A phenylalanine on one of the target's helices stood out at this site, with hydrophobic side chains from the binder's loop, helix and sheet gathered around it. The target was a bacterial radical SAM protein of the TIGR01212 family, and the design was a 66-residue minibinder. All structures and binding outcomes here were computed, and none was measured.

Target sequence: MPELYNSLSSYLKSLFGCKVFKVTLDPGLSCPNRDGSKGVGGCAYCSSSTLLPKDHIPEAQIREQLLSGIEYVRKRHKAEKFIAYFQVNTNTHAPVDELKRLYEQALIPEVAAIAVSTRPDCLSNEVLDILCWLKTKKHLWLELGLQSANDATLALINRGHTKADFEGAAKRAAQRGLDVCAHIIIGLPGEGEKDALETTAFLNSLPIKGIKFHQLQIVRGTALEALWNKGEVRTQSLKEYASVMVKCIERLRGDIIIHRLCGDVPRQFLVAPVWGRSKFEVIEKITGLMKEQGTHQGALYAPI

Starting binder: QRLEEVTFSEAPEDIQRRIIEILENLQFRGFDSAYYSVIRSERGTKYLIIVLEDDGRTTLTIYRIH

Here is the predicted structure of the unmutated complex.
């Protein structure tokens, strides 16, 4: 049976010979769209920045977080290899000497790979130099948030960058040999299938190596919850989401690794959409539609 | 150090708000396995926050640290 899509789990297993588990790390760095260096108020889908304590910094050093996370996973999964995943907030938003000190803490034998999540506007040449250095130590990829290739949508959600900013950052990172994974949200306010397909086409034109797909979710405590309560924003049904995802995947270049097909939030925090399904059931809905339609990743991709 | 499991509503308001921010960041950047962090409230009490994906479900566990 042909592979339906190019999954991250299959890629990592081929590379390391085993299942690789992620341990998320919080270096306590701020988001420039929230701390006043780029903007304030945060993105529309993020929590209000005015409620964070000024002295909130994770007490545990990166090494301690990593070792504790590894121990926690090992008791449940018999895991041997890990990804050190700098995911919370903007993980390149600090002086480069501090970044090096933070990233060095992840350089232990148990770590097979490092992933660094950041914004397009936080990749100076000096930051890229540090990331290239880190790549000499472990397998590395850079996760860059795009959300949408529609600049009007990016402005509406107060993203603080344009699609041109993303394109420039992705190309600069790729020129340095860094693997870039793009993150996008399907079904942002005012967007539909057409917008998702345009974002997919935009990403196909770029030298990226991976993509993460997430559905829009309304989370308790966010600005979007207030709009939801007023009836001013909607979310997709599972049927709508799965249909759009199949169309995106079948038009996506076959060489792009799909890191994620949907998001998941602890049930008590999810306002909408309430699909009543686990992540695996959502993925099964998507792959089931692909099988019914006789399609696969790249089936409708037309190279330029 | 002794860990007391607490519910979200039992945590101080500033810890609750930080947890929401963490969940949004994990959601929008693709949470994949485990998150572990120790954070200090404005009143000085430390909390251990664990967000874990297991069997396709994401759960939150909160401990007050004594």
């Amino acid at each position: 049976m042909p592979e339906l899509y190019n999954s991250l789990s299959s890629y990592l297993k081929s590379l390391f010979g085993c299942k690789v588990f992620k341990v998320t790390l919080d270096p306590g760095l701020s988001c420039p769209n929230r701390d006043g260096s780029k903007g304030v108020g945060g993105c529309a889908y993020c929590s209000s920045s005015t409620l964070l304590p000024k002295d909130h910094i994770p007490e545990a050093q990166i090494r301690e977080q990593l070792l504790s996370g590894i121990e926690y996973v090992r008791k449940r999964h018999k895991a041997e290899k890990f990804i050190a995943y700098f995911q919370v907030n903007t993980n390149t938003h600090a002086p480069v000497d501090e970044l090096k000190r933070l990233y060095e803490q992840a350089l232990i034998p148990e770590v097979a790979a490092i992933a660094v999540s950041t914004r397009p506007d936080c990749l100076s040449n000096e930051v890229l130099d540090i990331l290239c250095w880190l790549k000499t130590k472990k397998h590395l990829w850079l996760e860059l948030g795009l959300q949408s290739a529609n600049d009007a949508t990016l402005a509406l959600i107060n993203r603080g960058h344009t699609k041109a900013d993303f394109e420039g950052a992705a190309k600069r990172a790729a020129q340095r040999g860094l693997d870039v994974c793009a993150h996008i949200i399907i079904g942002l306010p005012g967007e539909g299938e057409k917008d998702a397909l345009e974002t997919t086409a935009f990403l196909n034109s770029l030298p990226i190596k991976g993509i993460k797909f997430h559905q829009l979710q309304i989370v308790r405590g966010t600005a979007l919850e207030a709009l939801w309560n007023k009836g001013e924003v909607r979310t997709q049904s599972l049927k709508e989401y799965a249909s759009v995802m199949v169309k995106c995947i079948e038009r996506l270049r076959g060489d792009i690794i799909i890191h994620r097909l949907c998001g998941d939030v602890p049930r008590q925090f999810l306002v909408a959409p309430v699909w009543g399904r686990s992540k695996f059931e959502v993925i099964e809905k998507i792959t089931g539609l692909m099988k019914e339609q006789g399609t696969h990743q790249g089936a409708l991709y037309a190279p330029i | 150090q002794r860990l007391e499991e607490v519910t979200f509503s039992e945590a101080p308001e500033d810890i609750q708000r930080r947890i929401i921010e963490i969940l949004e960041n994990l959601q929008f950047r693709g949470f994949d396995s485990a998150y572990y962090s120790v954070i200090r409230s404005e009143r000085g009490t430390k909390y251990l926050i664990i967000v874990l994906e297991d069997d396709g479900r994401t759960t939150l566990t909160i401990y007050r640290i004594h």

Each step made one or more substitutions in the incumbent, meaning the best binder design up to that point, and was judged against it.

## Step 1: Position 17

The substitution p.Arg17Lys changed a helix residue that only grazed target Leu51. The variant scored level with the incumbent and was not kept. Lys17 found no steady partner, so exchanging one positive side chain for another at this fringe probably mattered little.

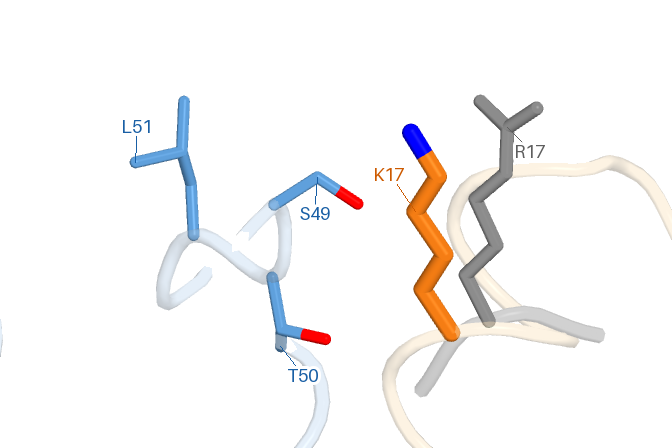
Binder p.Arg17Lys, with the old side chain in gray, the new one in orange, and target Ser49, Thr50 and Leu51 in blue. Dashes in these pictures mark polar contacts in a single prediction; only those that persist from model to model count as bonds in the text.

## Step 2: Positions 8, 20 and 33

Before p.Phe8Thr + p.Ile20Asp + p.Ser33Met, binder Phe8 and Ile20 lay against target Phe269, Ile20 also touched target Arg220, and Ser33 hydrogen-bonded to the backbone of target Lys22. The combination was a poorer predicted binder and was dropped. It could not be placed reliably on the target. Removing hydrophobic cover from Phe269 was a plausible cost, but no single substitution could be blamed.

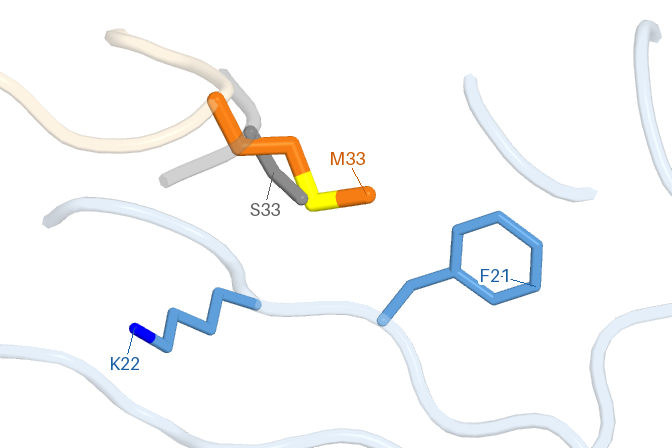
Binder p.Ser33Met beside target Phe21 and Lys22.

## Step 3: Positions 17, 33 and 58

In p.Arg17Phe + p.Ser33Tyr + p.Thr58Val, the peripheral Arg17 and Ser33, the partner of target Lys22, changed alongside Thr58, which hydrogen-bonded to target Asp264 and touched Pro266. Predicted binding hardly moved, and the incumbent stayed. The modelled arrangement was too uncertain to show how the new side chains were accommodated.

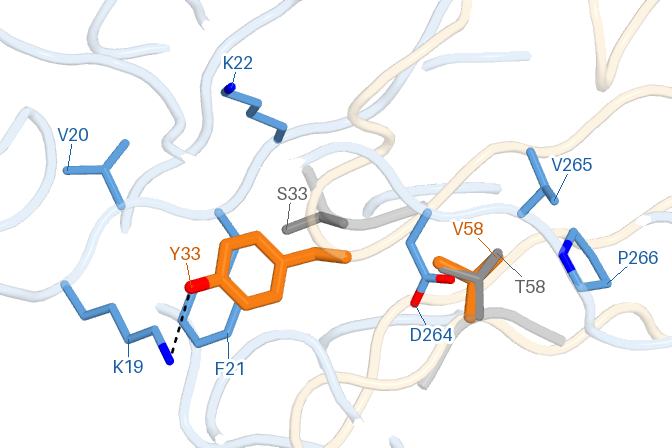
Binder p.Ser33Tyr + p.Thr58Val with target Phe21, Lys22, Asp264 and Pro266.

## Step 4: Position 38

On the second strand, p.Val38Trp replaced a valine that rested against target Glu59 and shared a backbone hydrogen bond with it. The change was computed to be neutral and was set aside. Trp38 leaned on target Gln65 instead, perhaps trading one contact for another of similar worth.

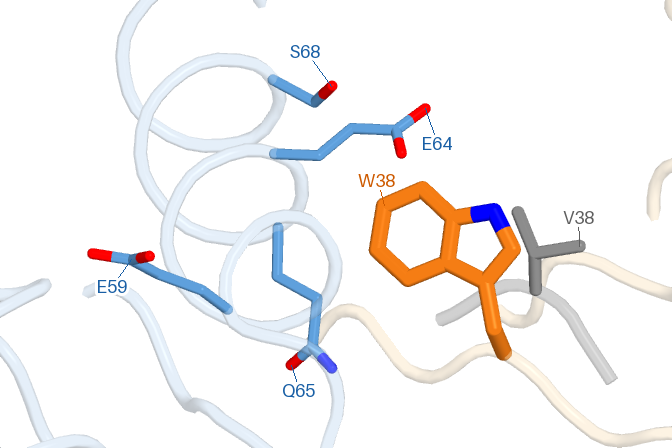
Binder p.Val38Trp among target Glu59, Glu64, Gln65 and Ser68.

## Step 5: Positions 23, 24 and 34

Next came p.Leu23Glu + p.Glu24Arg + p.Ala34Thr. In the binder's helix, Leu23 touched target Pro266 and Phe269, and Glu24 met target Cys46, Ser47 and Thr222. On the second strand, Ala34 paired its backbone with target Thr24. The variant was about as likely to bind, by the model, and was not adopted.

Glu23 kept the leucine's neighbors, Arg24 reached the backbone of target Arg220, and Thr34 added backbone pairing with target Lys22 and packing against Val23 and Val73. Binder Asn25 lost some contact with target Asn89. Gains and losses may have cancelled.

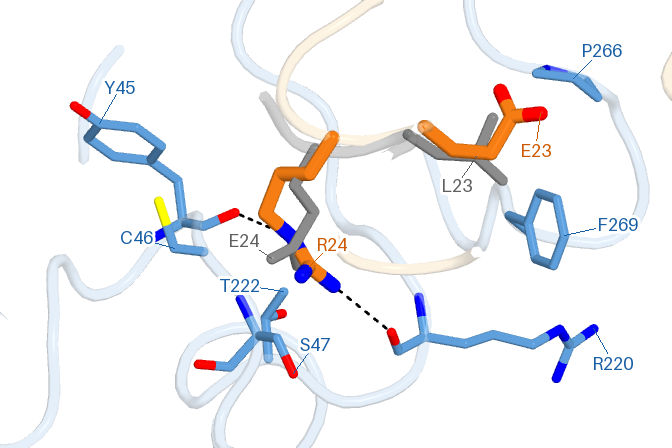
Binder p.Leu23Glu + p.Glu24Arg near target Ser47, Arg220, Thr222, Pro266 and Phe269.

## Step 6: Position 57

The fourth-strand arginine replaced in p.Arg57Lys touched target Ser278 and sat close to the similarly charged target Arg267. Lysine made no clear difference to predicted binding, so arginine remained. No dependable geometry emerged, although keeping the positive charge would presumably have preserved any repulsion.

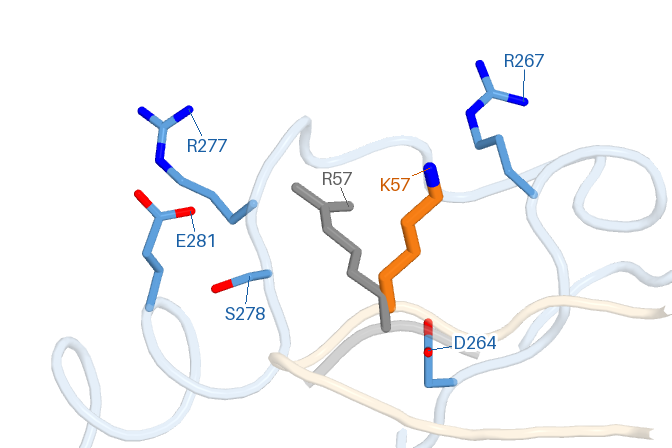
Binder p.Arg57Lys with target Asp264, Arg267 and Ser278.

## Step 7: Position 40

With p.Arg40Tyr, an aromatic ring replaced a second-strand arginine that formed a salt bridge to target Glu59. The variant scored alongside the incumbent and went no further. Tyr40 made no lasting target contact, suggesting that the bridge contributed little.

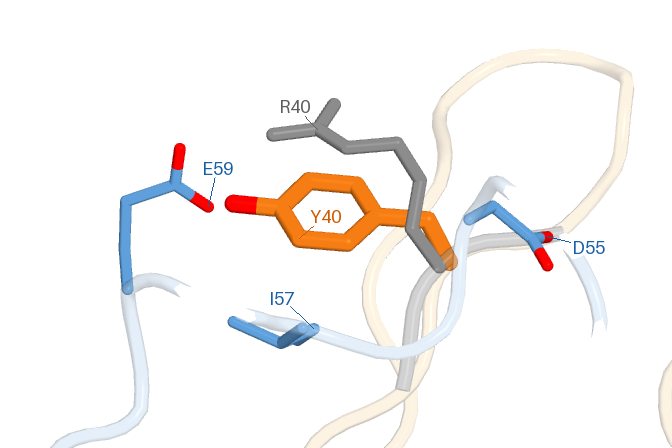
Binder p.Arg40Tyr near target Asp55, Ile57 and Glu59.

## Step 8: Positions 24, 34 and 53

The set p.Glu24Tyr + p.Ala34His + p.Glu53Trp put rings where Glu24 had met target Cys46, Ser47 and Thr222, Ala34 had paired with target Thr24, and Glu53 had formed a salt bridge to target Lys279. The computed result was roughly a tie, leaving the incumbent in place. The binder's placement was unreliable, so this was weak evidence that the rings fitted.

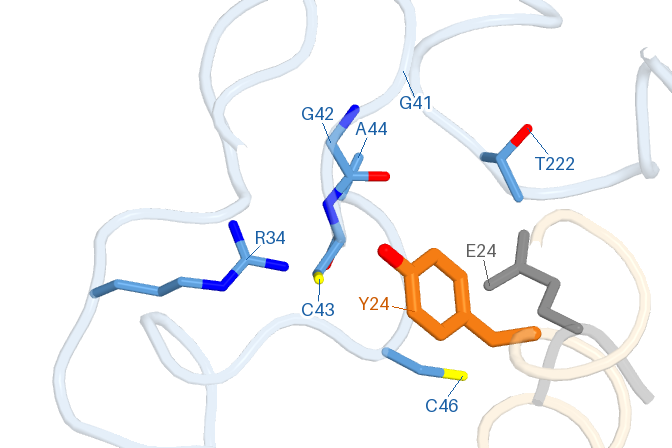
Binder p.Glu24Tyr beside target Arg34, Cys43, Cys46 and Thr222.

## Step 9: Position 37

The serine changed by p.Ser37Asp sat on the second strand, just within reach of target Asp26 and Pro58. Aspartate was predicted neither to boost nor to diminish binding, and was not retained. It brought negative charge near Asp26, and binder Val38 lost its backbone bond to target Glu59. These contacts did not explain the lack of a penalty.

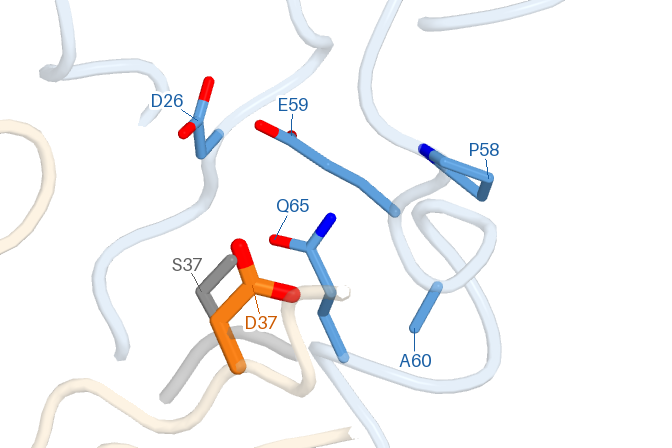
Binder p.Ser37Asp with target Asp26, Pro58, Glu59 and Gln65.

## Step 10: Position 34

In p.Ala34Val, a branched side chain replaced an alanine whose only steady contact was its backbone pairing with target Thr24. This variant scored far above the incumbent and took its place.

Val34 nestled among target Phe21, Val23, Gly69, Tyr72 and Val73, and its backbone paired with both Lys22 and Thr24. It probably filled a hydrophobic hollow between the target's strand and helix, while its branching favored the strand shape needed for pairing. The similarly shaped threonine had brought no net gain in step 5, but it was more polar and had come with other substitutions.

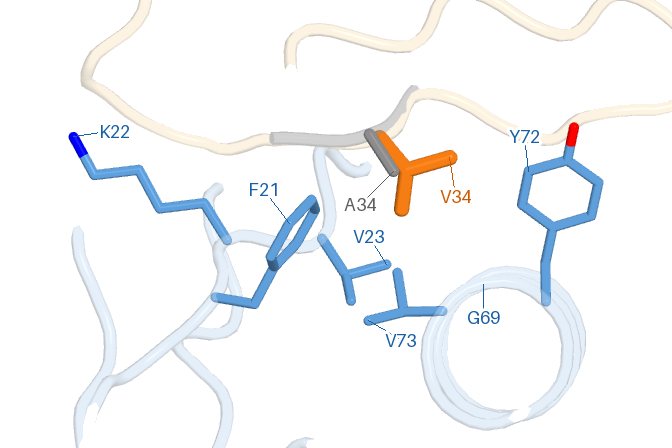
Binder p.Ala34Val amid target Phe21, Lys22, Val23, Gly69, Tyr72 and Val73.

## Step 11: Position 37

With Val34 in place, p.Ser37Asn altered a serine that now rested on target Pro58. The result was a better predicted binder and became the incumbent. Asn37 kept that contact and hydrogen-bonded to target Gln65. A neutral amide likely offered more reach than serine without setting a negative charge beside target Asp26, as aspartate had on the earlier background.

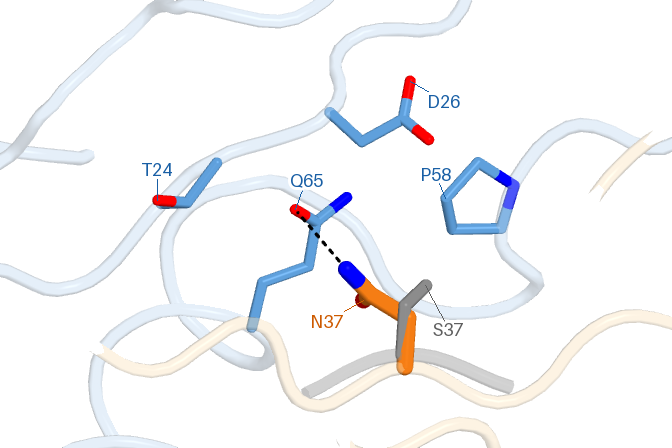
Binder p.Ser37Asn with target Thr24, Asp26, Pro58 and Gln65.

## Step 12: Position 36

Next door, p.Tyr36Glu replaced a ring that lay against Ser68 and Tyr72 on the target's helix. It was computed to be strongly unfavorable and was rejected. Glu36 still touched Tyr72 and hydrogen-bonded to Ser68, but binder Val34 and Leu52 lost contact with target Phe21. A carboxylate, which is costly to strip of water, was probably a poor substitute for a broad aromatic surface beside this hydrophobic patch.

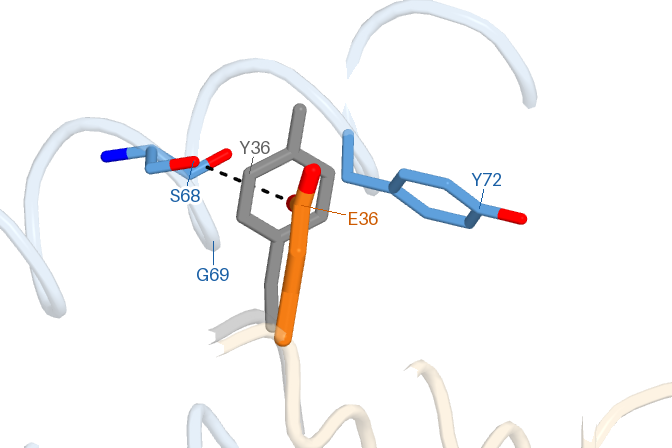
Binder p.Tyr36Glu against target Ser68, Gly69 and Tyr72.

## Step 13: Position 24

The substitution p.Glu24Ala shortened a helix residue that, in this incumbent, hydrogen-bonded to target Ser48 and touched Ser47 and Thr222. Predicted binding stayed about the same, as did the choice of incumbent. Ala24 touched target Cys46, while binder Glu21 gained a salt bridge to target Arg34. The glutamate's hydrogen bonds seemed dispensable or easily offset.

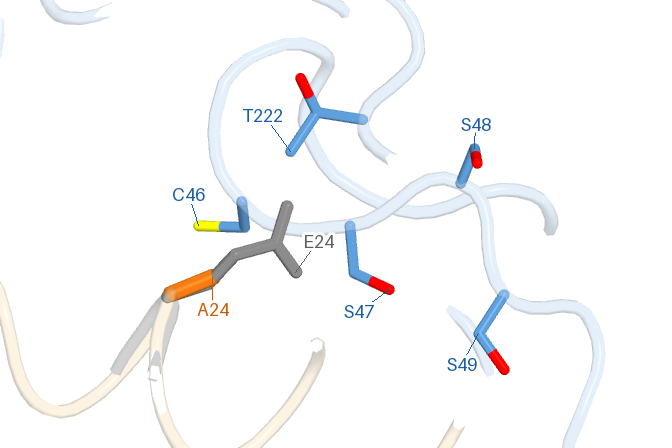
Binder p.Glu24Ala near target Cys46, Ser47, Ser48 and Thr222.

## Step 14: Positions 24, 27 and 54

That alanine returned in p.Glu24Ala + p.Gln27Ala + p.Asp54Glu. Besides Glu24's contacts around target Ser48, binder Gln27 had hydrogen-bonded to target Gln217 and touched Val265, while Asp54, on the third strand, had hydrogen-bonded to target His77. Together they were predicted to boost binding, and all three were carried forward.

Glu54 kept His77 and added a salt bridge to target Arg76, plausibly through its extra length. Ala27 bonded to Gln217 through its backbone, Ala24 made only glancing contact, and binder Phe28 settled against target Tyr45 and Cys46. Since p.Glu24Ala alone had been neutral, the gain probably involved one or both of the others.

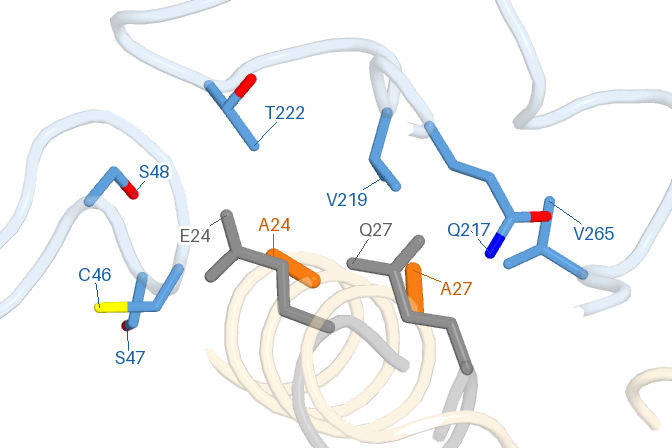
Binder p.Glu24Ala + p.Gln27Ala with target Ser47, Ser48, Gln217, Thr222 and Val265.

## Step 15: Position 54

In p.Glu54Ala, the side chain engaging target Arg76 and His77 was cut to a methyl group. The variant scored below the incumbent and was discarded. Ala54 scarcely reached either residue, supporting the inference that contact with this pair mattered.

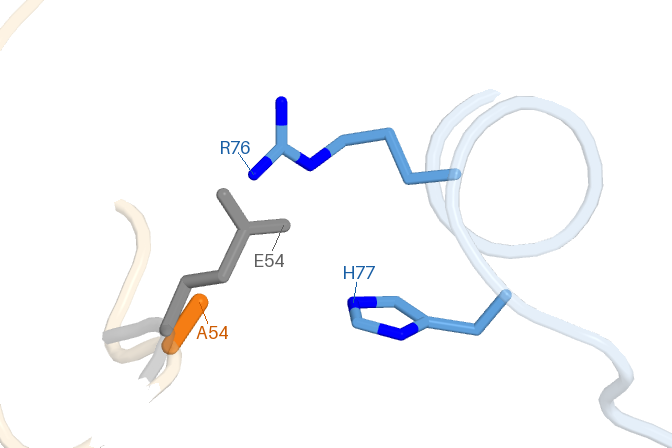
Binder p.Glu54Ala beside target Arg76 and His77.

## Step 16: Position 54

The same glutamate, with its salt bridge to target Arg76 and hydrogen bond to His77, became hydrophobic in p.Glu54Ile. This was an equally good predicted binder, or nearly so, and Glu54 stayed. Ile54 lay against target Phe21, Arg76 and His77, and binder Val34 and Leu52 also gained contact with Phe21. Nonpolar packing apparently could stand in for the charge pair.

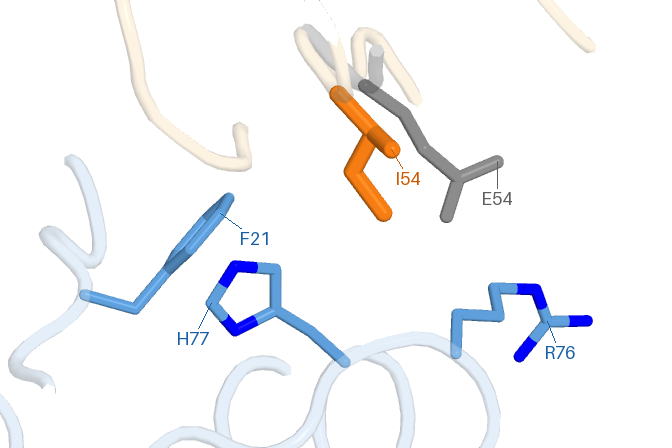
Binder p.Glu54Ile with target Phe21, Arg76 and His77.

## Step 17: Position 40

Before p.Arg40Gln, the arginine formed its salt bridge to target Glu59 and a backbone bond to target Asp55. The substitution was computed to be about neutral and was not kept. Gln40 had no persistent partner, and binder Asp14 and Arg18 lost contacts with target His56. As with tyrosine, this edge of the interface appeared forgiving.

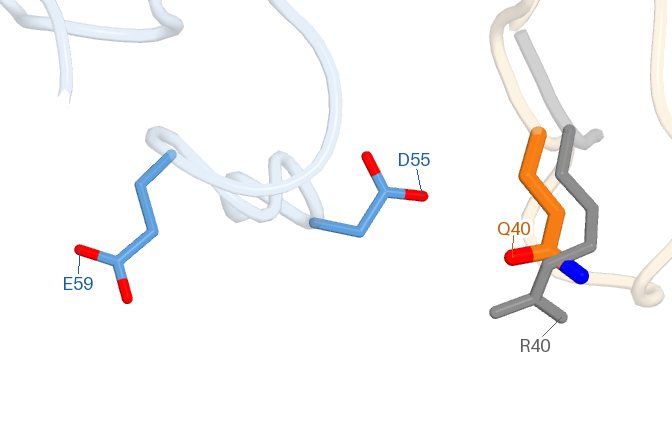
Binder p.Arg40Gln near target Asp55 and Glu59.

## The resulting design

The best design overall came from step 14 and scored far above the start. It carried p.Glu24Ala + p.Gln27Ala + p.Ala34Val + p.Ser37Asn + p.Asp54Glu.

Final binder: QRLEEVTFSEAPEDIQRRIIEILANLAFRGFDSVYYNVIRSERGTKYLIIVLEEDGRTTLTIYRIH

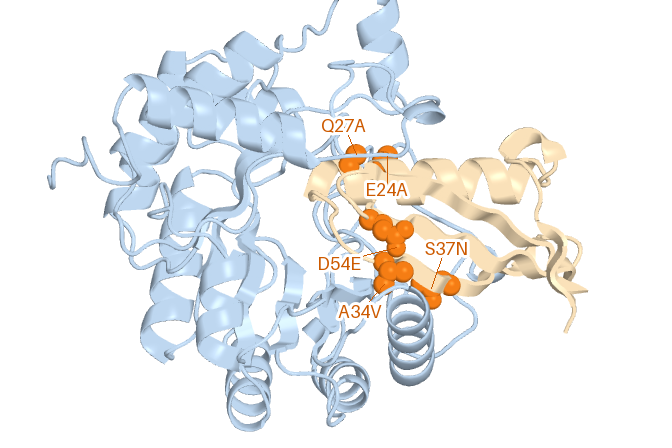
The whole final complex, with the target in pale blue, the binder in pale orange, and side chains that differ from the start as orange spheres.

## What this target wants from a binder

Above all, the predictions favored a binder strand paired with target Lys22 and Thr24 and fitted against the neighboring helix. That meant a compact hydrophobic valine at binder position 34, an aromatic ring at 36 against target Tyr72, and a neutral amide at 37 near target Gln65. At 54 they favored enough side chain to engage target Arg76 and His77, whether glutamate or isoleucine.

Binder positions 17, 24 and 40 looked tolerant, and alanine at 27 was accepted within a combination. Binder Phe28 through Asp32 made extensive contacts, including Asp32's salt bridges to target Lys22 and Arg260, but their side-chain preferences went untested.

The predictions argued most strongly against glutamate at 36, and also against alanine at 54. Keeping binder Phe8 and Ile20 hydrophobic around target Phe269 looked prudent too, though that rested on a combined change with an uncertain structure.